Fitting a minibinder to a bacterial GNAT-domain toxin

This site asks a binder to handle several kinds of chemistry at once. Its strands expose backbone groups that need hydrogen-bond partners, while methionines, leucines and aromatic rings lie among charged side chains. Covering the oily parts can repay the cost of displacing water, but burying an unpaired charge is expensive. The target is the GNAT-domain toxin component of a bacterial toxin-antitoxin system, and the binder has 77 residues. All structures and binding effects here are computed, and none has been measured.

Target sequence: MIVAENEQGALAAFMGIEGQKLEMLFISPEERERGLERKLFQYGMEKFAVNTLGVNEQNPQANGFYEHMGFQVFKRTDHDEQGNPYPILYMRPV

Starting binder: MEVEYEEFEDGIRIKILKEVDKPLLRLLKRLLRGEIDVEEAREYLMDYYEEQPSSSSSPKEILEKIVKAVKDFRRLQ

Backbone model:
Amino acid sequence: MIVAENEQGALAAFMGIEGQKLEMLFISPEERERGLERKLFQYGMEKFAVNTLGVNEQNPQANGFYEHMGFQVFKRTDHDEQGNPYPILYMRPV
Amino acid sequence: MEVEYEEFEDGIRIKILKEVDKPLLRLLKRLLRGEIDVEEAREYLMDYYEEQPSSSSSPKEILEKIVKAVKDFRRLQ
């Protein structure tokens, strides 16, 4: 678990990695537009060799973010890992 | 428990929680899947840290903040 704190020591973001897969990335609404998500994801790629992730198909903003970071969709499932009917786009570096 | 620190140019500090991550990551995944709610996740954290012979308050406080933040933070996925 990777945790980012701002200068005041408040929680700004957190990122969960298992192996080389990004399991979660959460950003404070107050920090999102300052590039913290890019810095934190770059940290995950550089230090933890993150090379795969899943994005909810219904979240195209997240898809666009990871495409900008050099990832692309390579697999799609009709259901999430729990079997709910939420399609997942799996992404890896180009 | 292993905690490492790094600092970005803008004063953002990175903390890495390595040895506790597997149980916590599993808990957070269950919360995100809707298998448990926030209150159930909090109860699990309290029980988990009571079972740890050398647990400290600092990692517990960070993890409680993460559990509360799941609803307010924007998931980039």
């Amino acid at each position: 678990m990777i945790v980012a704190e701002n200068e005041q020591g408040a929680l700004a973001a957190f990122m969960g990695i298992e192996g080389q897969k990004l399991e979660m990335l959460f950003i404070s609404p107050e920090e999102r537009e300052r590039g913290l998500e890019r810095k934190l994801f770059q940290y995950g790629m550089e230090k933890f060799a993150v090379n795969t992730l899943g994005v909810n198909e219904q979240n195209p903003q997240a898809n666009g973010f990871y495409e900008h970071m050099g990832f692309q969709v390579f697999k799609r499932t009709d259901h999430d890992e729990q079997g709910n009917p939420y399609p997942i786009l799996y992404m890896r570096p180009v | 428990m292993e905690v490492e620190y790094e600092e970005f140019e803008d004063g953002i500090r990175i903390k890495i929680l390595k040895e506790v991550d597997k149980p916590l990551l599993r808990l957070l995944k269950r919360l995100l899947r809707g298998e448990i709610d926030v209150e159930e996740a909090r109860e699990y954290l309290m029980d988990y840290y009571e079972e740890q012979p050398s647990s400290s308050s600092s990692p517990k406080e960070i993890l409680e903040k993460i559990v509360k933040a799941v609803k307010d933070f924007r998931r980039l996925q």

Each variant is made from, and compared with, the best design so far, called the baseline. Substitutions are always in the binder.

Binder Leu28, in the first helix, rests against target Met24, while binder Ala69, in the third helix, grazes target Leu11 and Phe14. Say we change leucine 28 to arginine and alanine 69 to glutamate. Gain, loss, or no real change in binding? Prediction: a large loss. The model finds no reliable way to seat the binder. Both substitutions put a charge beside nonpolar surface, a likely cause, though their shares cannot be separated. Neither is kept.

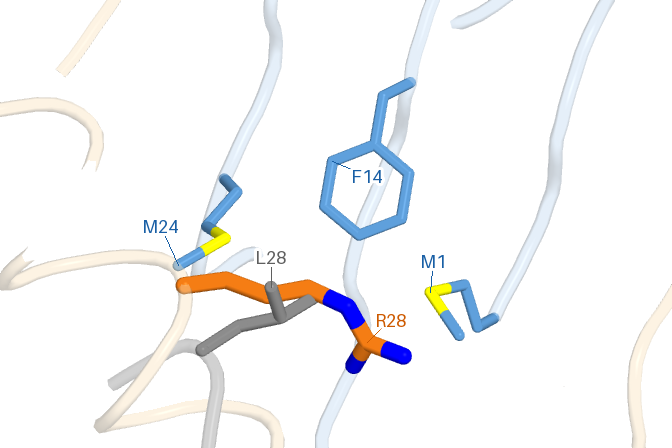
Leucine 28 to arginine near target Met1, Phe14 and Met24, with the old side chain gray, the new one orange and the target's residues blue. The close-ups each come from a single predicted structure, whose polar contacts are dashed; only those that persist from model to model count as bonds in the text.

Binder Leu32, further along the first helix, touches target Phe26. Does changing leucine 32 to tyrosine damage the interface? Prediction: no, binding likely holds. The tyrosine reaches target Met24 as well as Phe26 and hydrogen-bonds to the backbone of target Leu25. Contacts with target Met1 shift, some lost and one gained, which may leave no net benefit. Leucine stays.

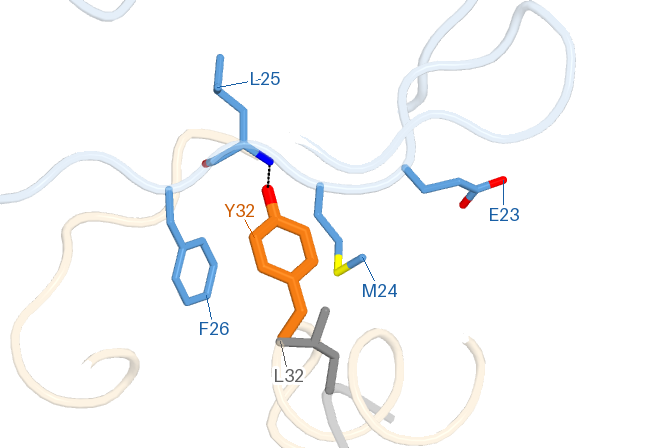
Leucine 32 to tyrosine, with target Glu23, Met24, Leu25 and Phe26.

Binder Leu25, in the same helix, lies against target Met1, Gly16 and Met24. Is leucine 25 to phenylalanine a gain-of-affinity substitution? Prediction: no, affinity is about unchanged. The ring keeps target Gly16 and Met24 and adds Glu18 and Glu23, but leaves Met1. It seems to trade one patch for another, and the baseline stands.

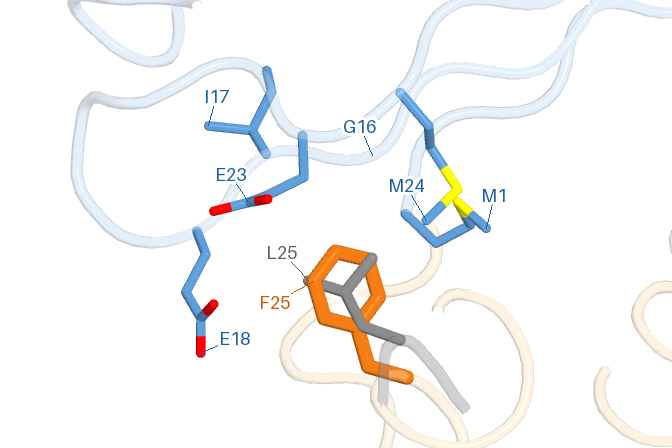
Leucine 25 to phenylalanine, with target Met1, Gly16, Glu18, Glu23 and Met24.

Binder Leu28 covers target Met24. Does leucine 28 to aspartate reduce affinity? Prediction: yes, affinity seems to fall sharply. No dependable bound structure emerges. A carboxylate is costly to strip of water, and methionine offers it no partner. Since this substitution comes alone, it suggests that position 28 needs a nonpolar side chain. Leucine stays.

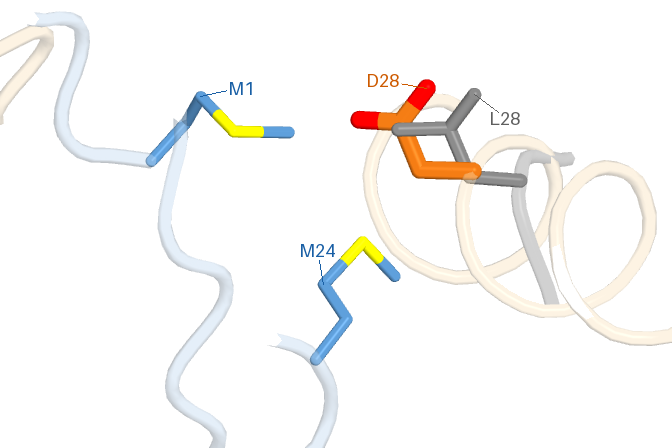
Leucine 28 to aspartate, with target Met1 and Met24.

Binder Ile14, on the second strand, contacts target Ala4 and Tyr43. How does isoleucine 14 to leucine look for binding? Prediction: promising, as binding improves. Leucine keeps both contacts and adds target Ile2. Binder Glu9 and Lys65 also form salt bridges with target Lys39 and Glu5, although binder Ile16 loses contacts. Moving the side chain's branch outward probably suits this nonpolar patch. This variant becomes the baseline.

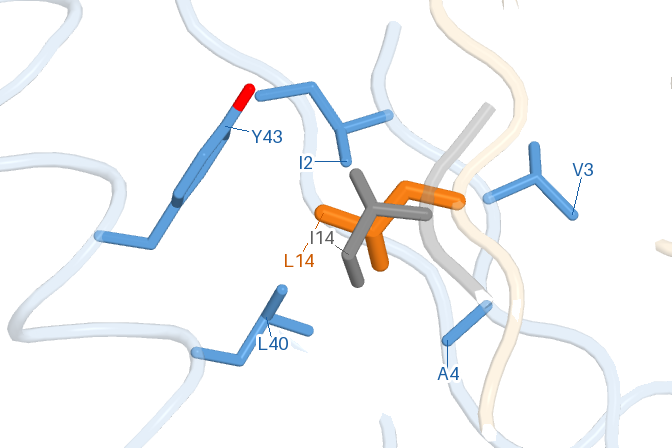
Isoleucine 14 to leucine, with target Ile2, Val3, Ala4, Leu40 and Tyr43.

In this baseline, binder Ile66 of the third helix meets target Met1 and Phe14. Say we change isoleucine 66 to methionine. Gain, loss, or no real change? Prediction: no real change in binding. Methionine touches the same residues, so one oily side chain apparently serves as well as the other. Isoleucine stays.

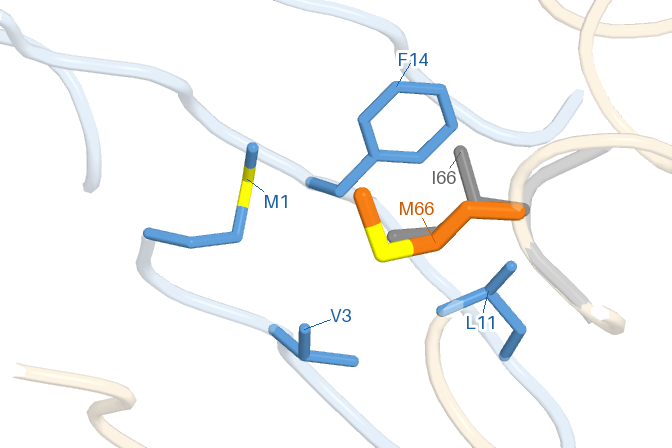
Isoleucine 66 to methionine, with target Met1, Val3, Leu11 and Phe14.

Binder Leu76, in the C-terminal tail, nestles among target Leu25, Glu37, Ala62, Phe65 and Tyr66, and its backbone hydrogen-bonds to target Leu25 and Tyr66. Can you tell whether leucine 76 to aspartate damages the interface? Prediction: no, binding likely holds. Yet the aspartate makes no lasting contact, and binder Arg74 loses a backbone bond. The binder's helices add some nonpolar contacts, but these do not clearly explain the tolerance. The baseline stands.

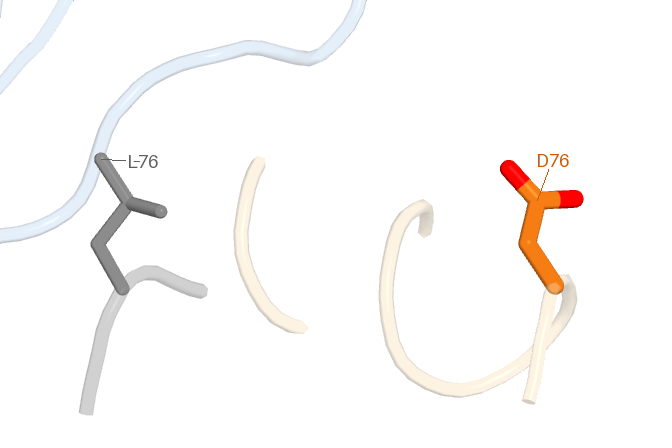
Leucine 76 to aspartate, with the old binder laid onto the new pose and no target residue close enough to draw.

Binder Arg74, also in the tail, pairs its backbone with target Ile27, hydrogen-bonds to target Gln61 and sits near the like charge of target Arg32. Is arginine 74 to glutamate a gain-of-affinity substitution? Prediction: no, affinity is much the same. Glutamate keeps the backbone bond and forms a salt bridge with target Arg32, but loses Gln61. An exposed ion pair may be worth little in competition with water. Arginine stays.

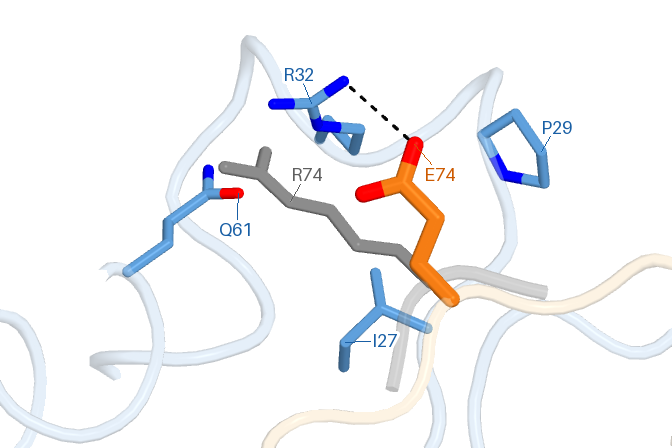
Arginine 74 to glutamate, with target Ile27, Pro29, Arg32 and Gln61.

Binder Glu6, on the first strand, lies against target Tyr43 and hydrogen-bonds to it. Does glutamate 6 to leucine reduce affinity? Prediction: yes, affinity seems to decrease. Leucine still touches the tyrosine but cannot accept a hydrogen bond. Binder Phe8 also loses target Tyr43, and binder Glu9 its salt bridge. The polar link probably helps position this strand, and glutamate stays.

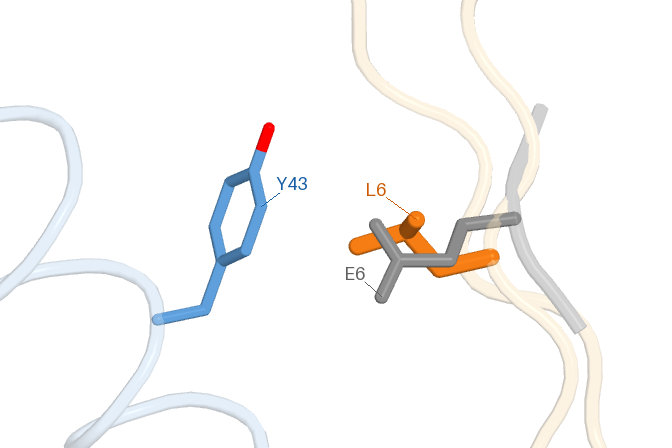
Glutamate 6 to leucine beside target Tyr43, with the old binder laid onto the new pose.

Binder Leu32 now touches both Met24 and Phe26 of the target. How does leucine 32 to alanine look for binding? Prediction: promising, with better binding. Alanine retains only target Phe26, while binder Lys29 gains a hydrogen bond to the backbone of target Glu23 and binder Arg33 a salt bridge with target Asp80. A small side chain may let the helix settle differently, though tyrosine's neutral result shows that bulk can be accommodated. This variant becomes the baseline.

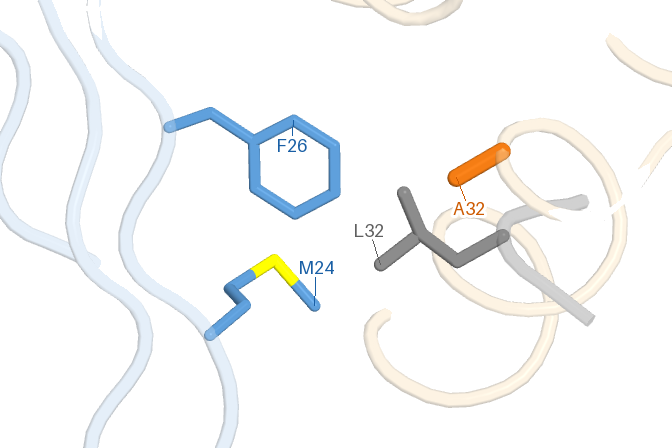
Leucine 32 to alanine, with target Met24 and Phe26.

Binder Glu35, in the loop after the first helix, only brushes target Gln82, Asn84 and Tyr86. Say we shorten glutamate 35 to aspartate. Gain, loss, or no real change? Prediction: no real change in binding. Aspartate keeps the charge and a faint contact with target Asn84. There was probably little to lose at this rim. The baseline stands.

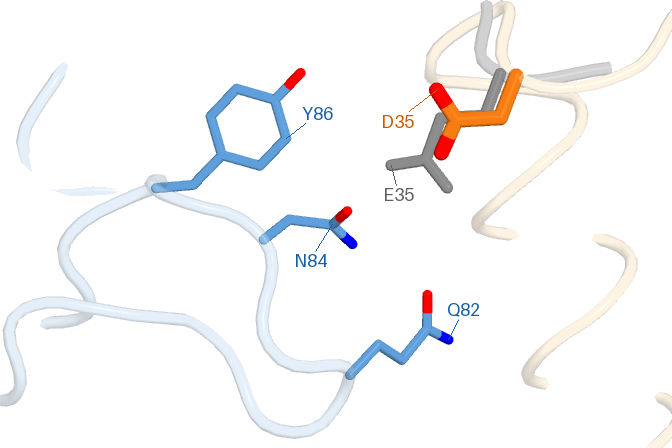
Glutamate 35 to aspartate, with target Gln82, Asn84 and Tyr86.

Binder Arg33, in the first helix, forms a salt bridge with target Asp80 and leans on target Tyr86. Does arginine 33 to serine damage the interface? Prediction: no, binding likely holds. Serine makes no stable contact with the target. The salt bridge therefore seems dispensable, and is unlikely by itself to explain the benefit of alanine at position 32. Arginine stays.

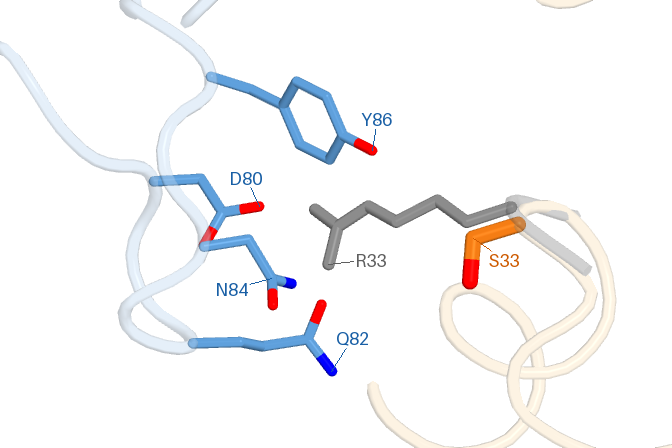
Arginine 33 to serine, with target Asp80, Gln82, Asn84 and Tyr86.

Binder Arg74 now has a salt bridge with target Glu37 alongside its backbone bond to target Ile27. Is arginine 74 to tryptophan a gain-of-affinity substitution? Prediction: no, affinity is essentially unchanged. The ring spreads over target Ile27, Arg32, Glu33 and Glu37, and the backbone bond persists. Positive, negative and aromatic residues all fare alike here, suggesting that the side chain matters little. The baseline stands.

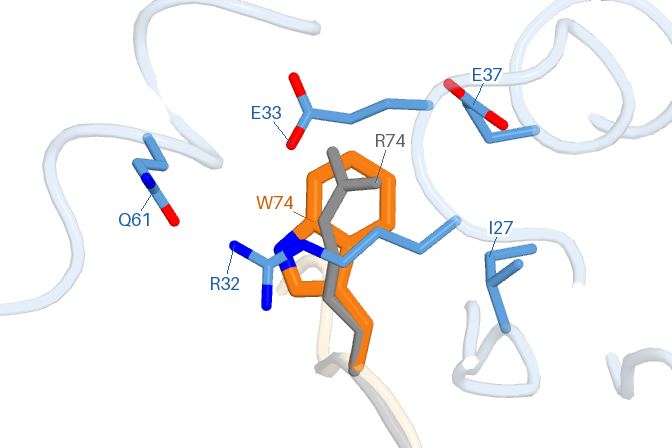
Arginine 74 to tryptophan, with target Ile27, Arg32, Glu33, Glu37 and Gln61.

Binder Arg13, on the second strand, pairs backbone to backbone with target Glu5. Does arginine 13 to valine reduce affinity? Prediction: no, affinity seems steady. Valine makes the same hydrogen bond and is well suited to strands, which likely explains the tolerance. Arginine stays.

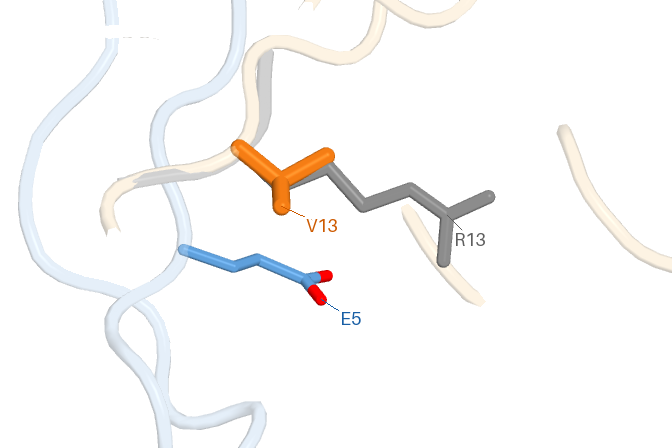
Arginine 13 to valine, with target Glu5.

Binder Lys65, in the third helix, forms a salt bridge with target Glu5. How does lysine 65 to glutamine look for binding? Prediction: unremarkable, with binding about unchanged. Glutamine gives up the ion pair and just skims target Leu11. This appears to be another salt bridge of little net value. Lysine stays.

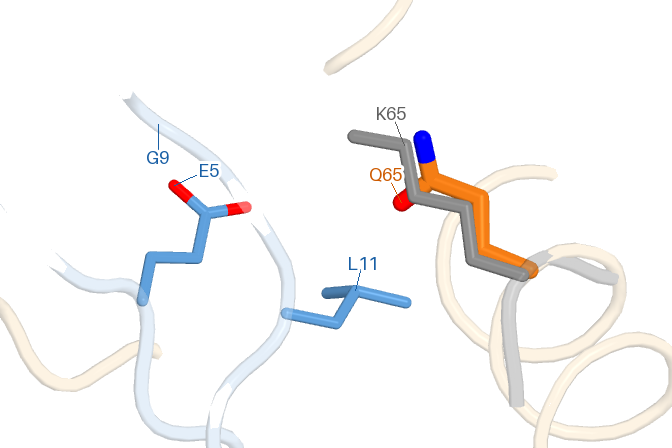
Lysine 65 to glutamine, with target Glu5, Gly9 and Leu11.

Binder Phe8, on the first strand, presses against Lys39, Leu40 and Tyr43 on a target helix. Say we change phenylalanine 8 to isoleucine. Gain, loss, or no real change? Prediction: a loss of binding. Isoleucine hardly reaches target Lys39 and Tyr43 and misses Leu40. Being nonpolar is apparently not enough, as the ring's reach and breadth seem to matter. Phenylalanine stays.

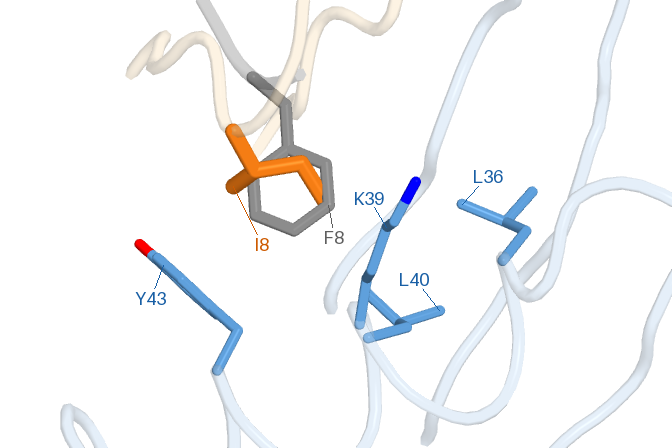
Phenylalanine 8 to isoleucine, with target Leu36, Lys39, Leu40 and Tyr43.

Binder Arg75, in the tail, lies on target Phe26, and its backbone hydrogen-bonds to target Asn59. Does arginine 75 to leucine damage the interface? Prediction: no, binding likely holds. Leucine touches target Phe26 and Met24, while the bond to Asn59 disappears. Its hydrocarbon may simply stand in for arginine's long stem. The baseline stands.

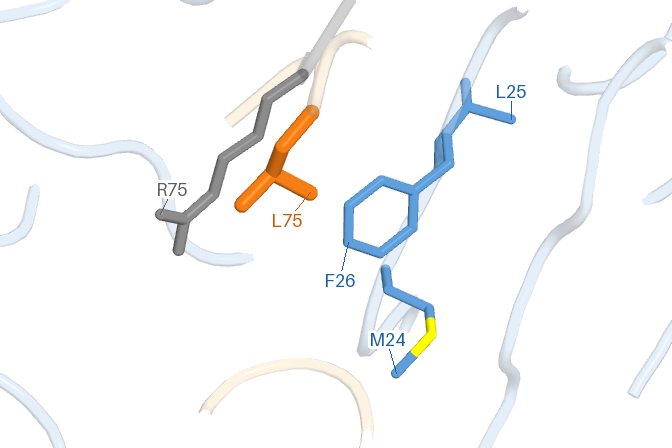
Arginine 75 to leucine, with target Met24, Leu25 and Phe26.

In the first helix, binder Leu25 now touches target Glu23 and Met24, and binder Leu28 touches target Met24. Is leucine 25 to phenylalanine, together with leucine 28 to isoleucine, a gain-of-affinity change? Prediction: yes, affinity improves. The ring spans target Met1, Gly16, Ile17, Glu18, Glu23 and Met24, while the isoleucine contacts both methionines. Fuller coverage of this patch is a plausible reason. Phenylalanine alone was neutral on an earlier baseline and isoleucine is untested alone, so the credit belongs to the pair. Both are kept.

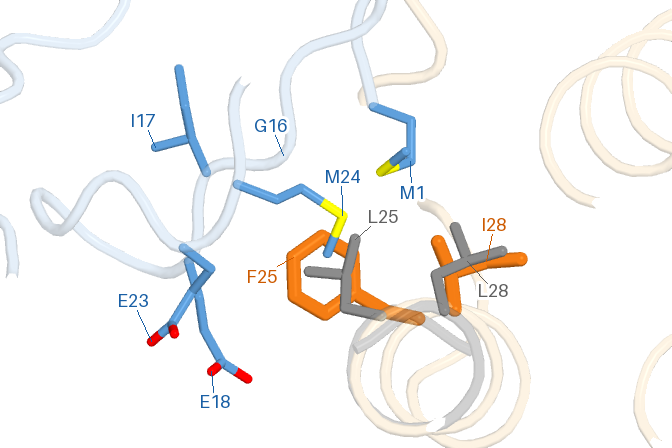
Leucine 25 to phenylalanine and leucine 28 to isoleucine, with the old binder laid onto the new pose, beside target Met1, Gly16, Ile17, Glu18, Glu23 and Met24.

That variant is the best overall, combining isoleucine 14 to leucine, leucine 25 to phenylalanine, leucine 28 to isoleucine and leucine 32 to alanine. Its interface is modelled with confidence, and it is predicted to bind far better than the starting design.

Final binder: MEVEYEEFEDGIRLKILKEVDKPLFRLIKRLARGEIDVEEAREYLMDYYEEQPSSSSSPKEILEKIVKAVKDFRRLQ

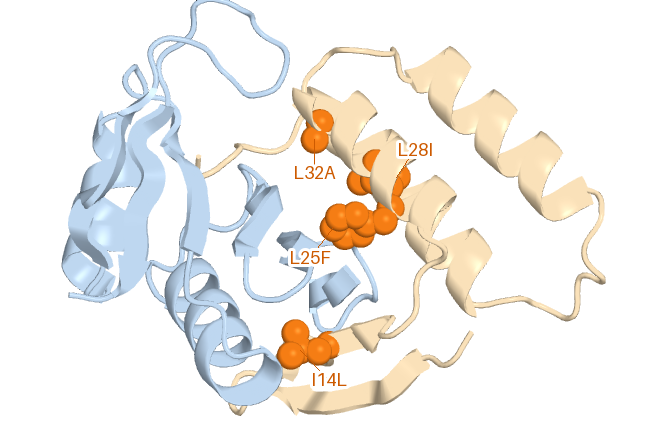
The final complex, with the target pale blue, the binder pale orange and the side chains that differ from the start as orange spheres.

For this target, the predictions favor well-fitted nonpolar contact in two areas. Over target Met1 and Met24, they favor the binder's Phe25 and Ile28 together, with a small Ala32 beside target Phe26. Around target Tyr43, they favor a hydrogen-bond acceptor at binder position 6, an aromatic ring at 8 and leucine at 14. The modelled interface also includes backbone pairing between the binder's second strand and target Met1, Val3 and Glu5, and a broad contact from binder Phe73, whose importance is untested.

The predictions are indifferent to the substitutions tried at binder positions 13, 33, 35, 65, 66 and 74 to 76, so adding peripheral salt bridges looks unrewarding. They argue against removing the hydrogen bond at position 6, shrinking the ring at position 8 and, most strongly, placing a charge at position 28.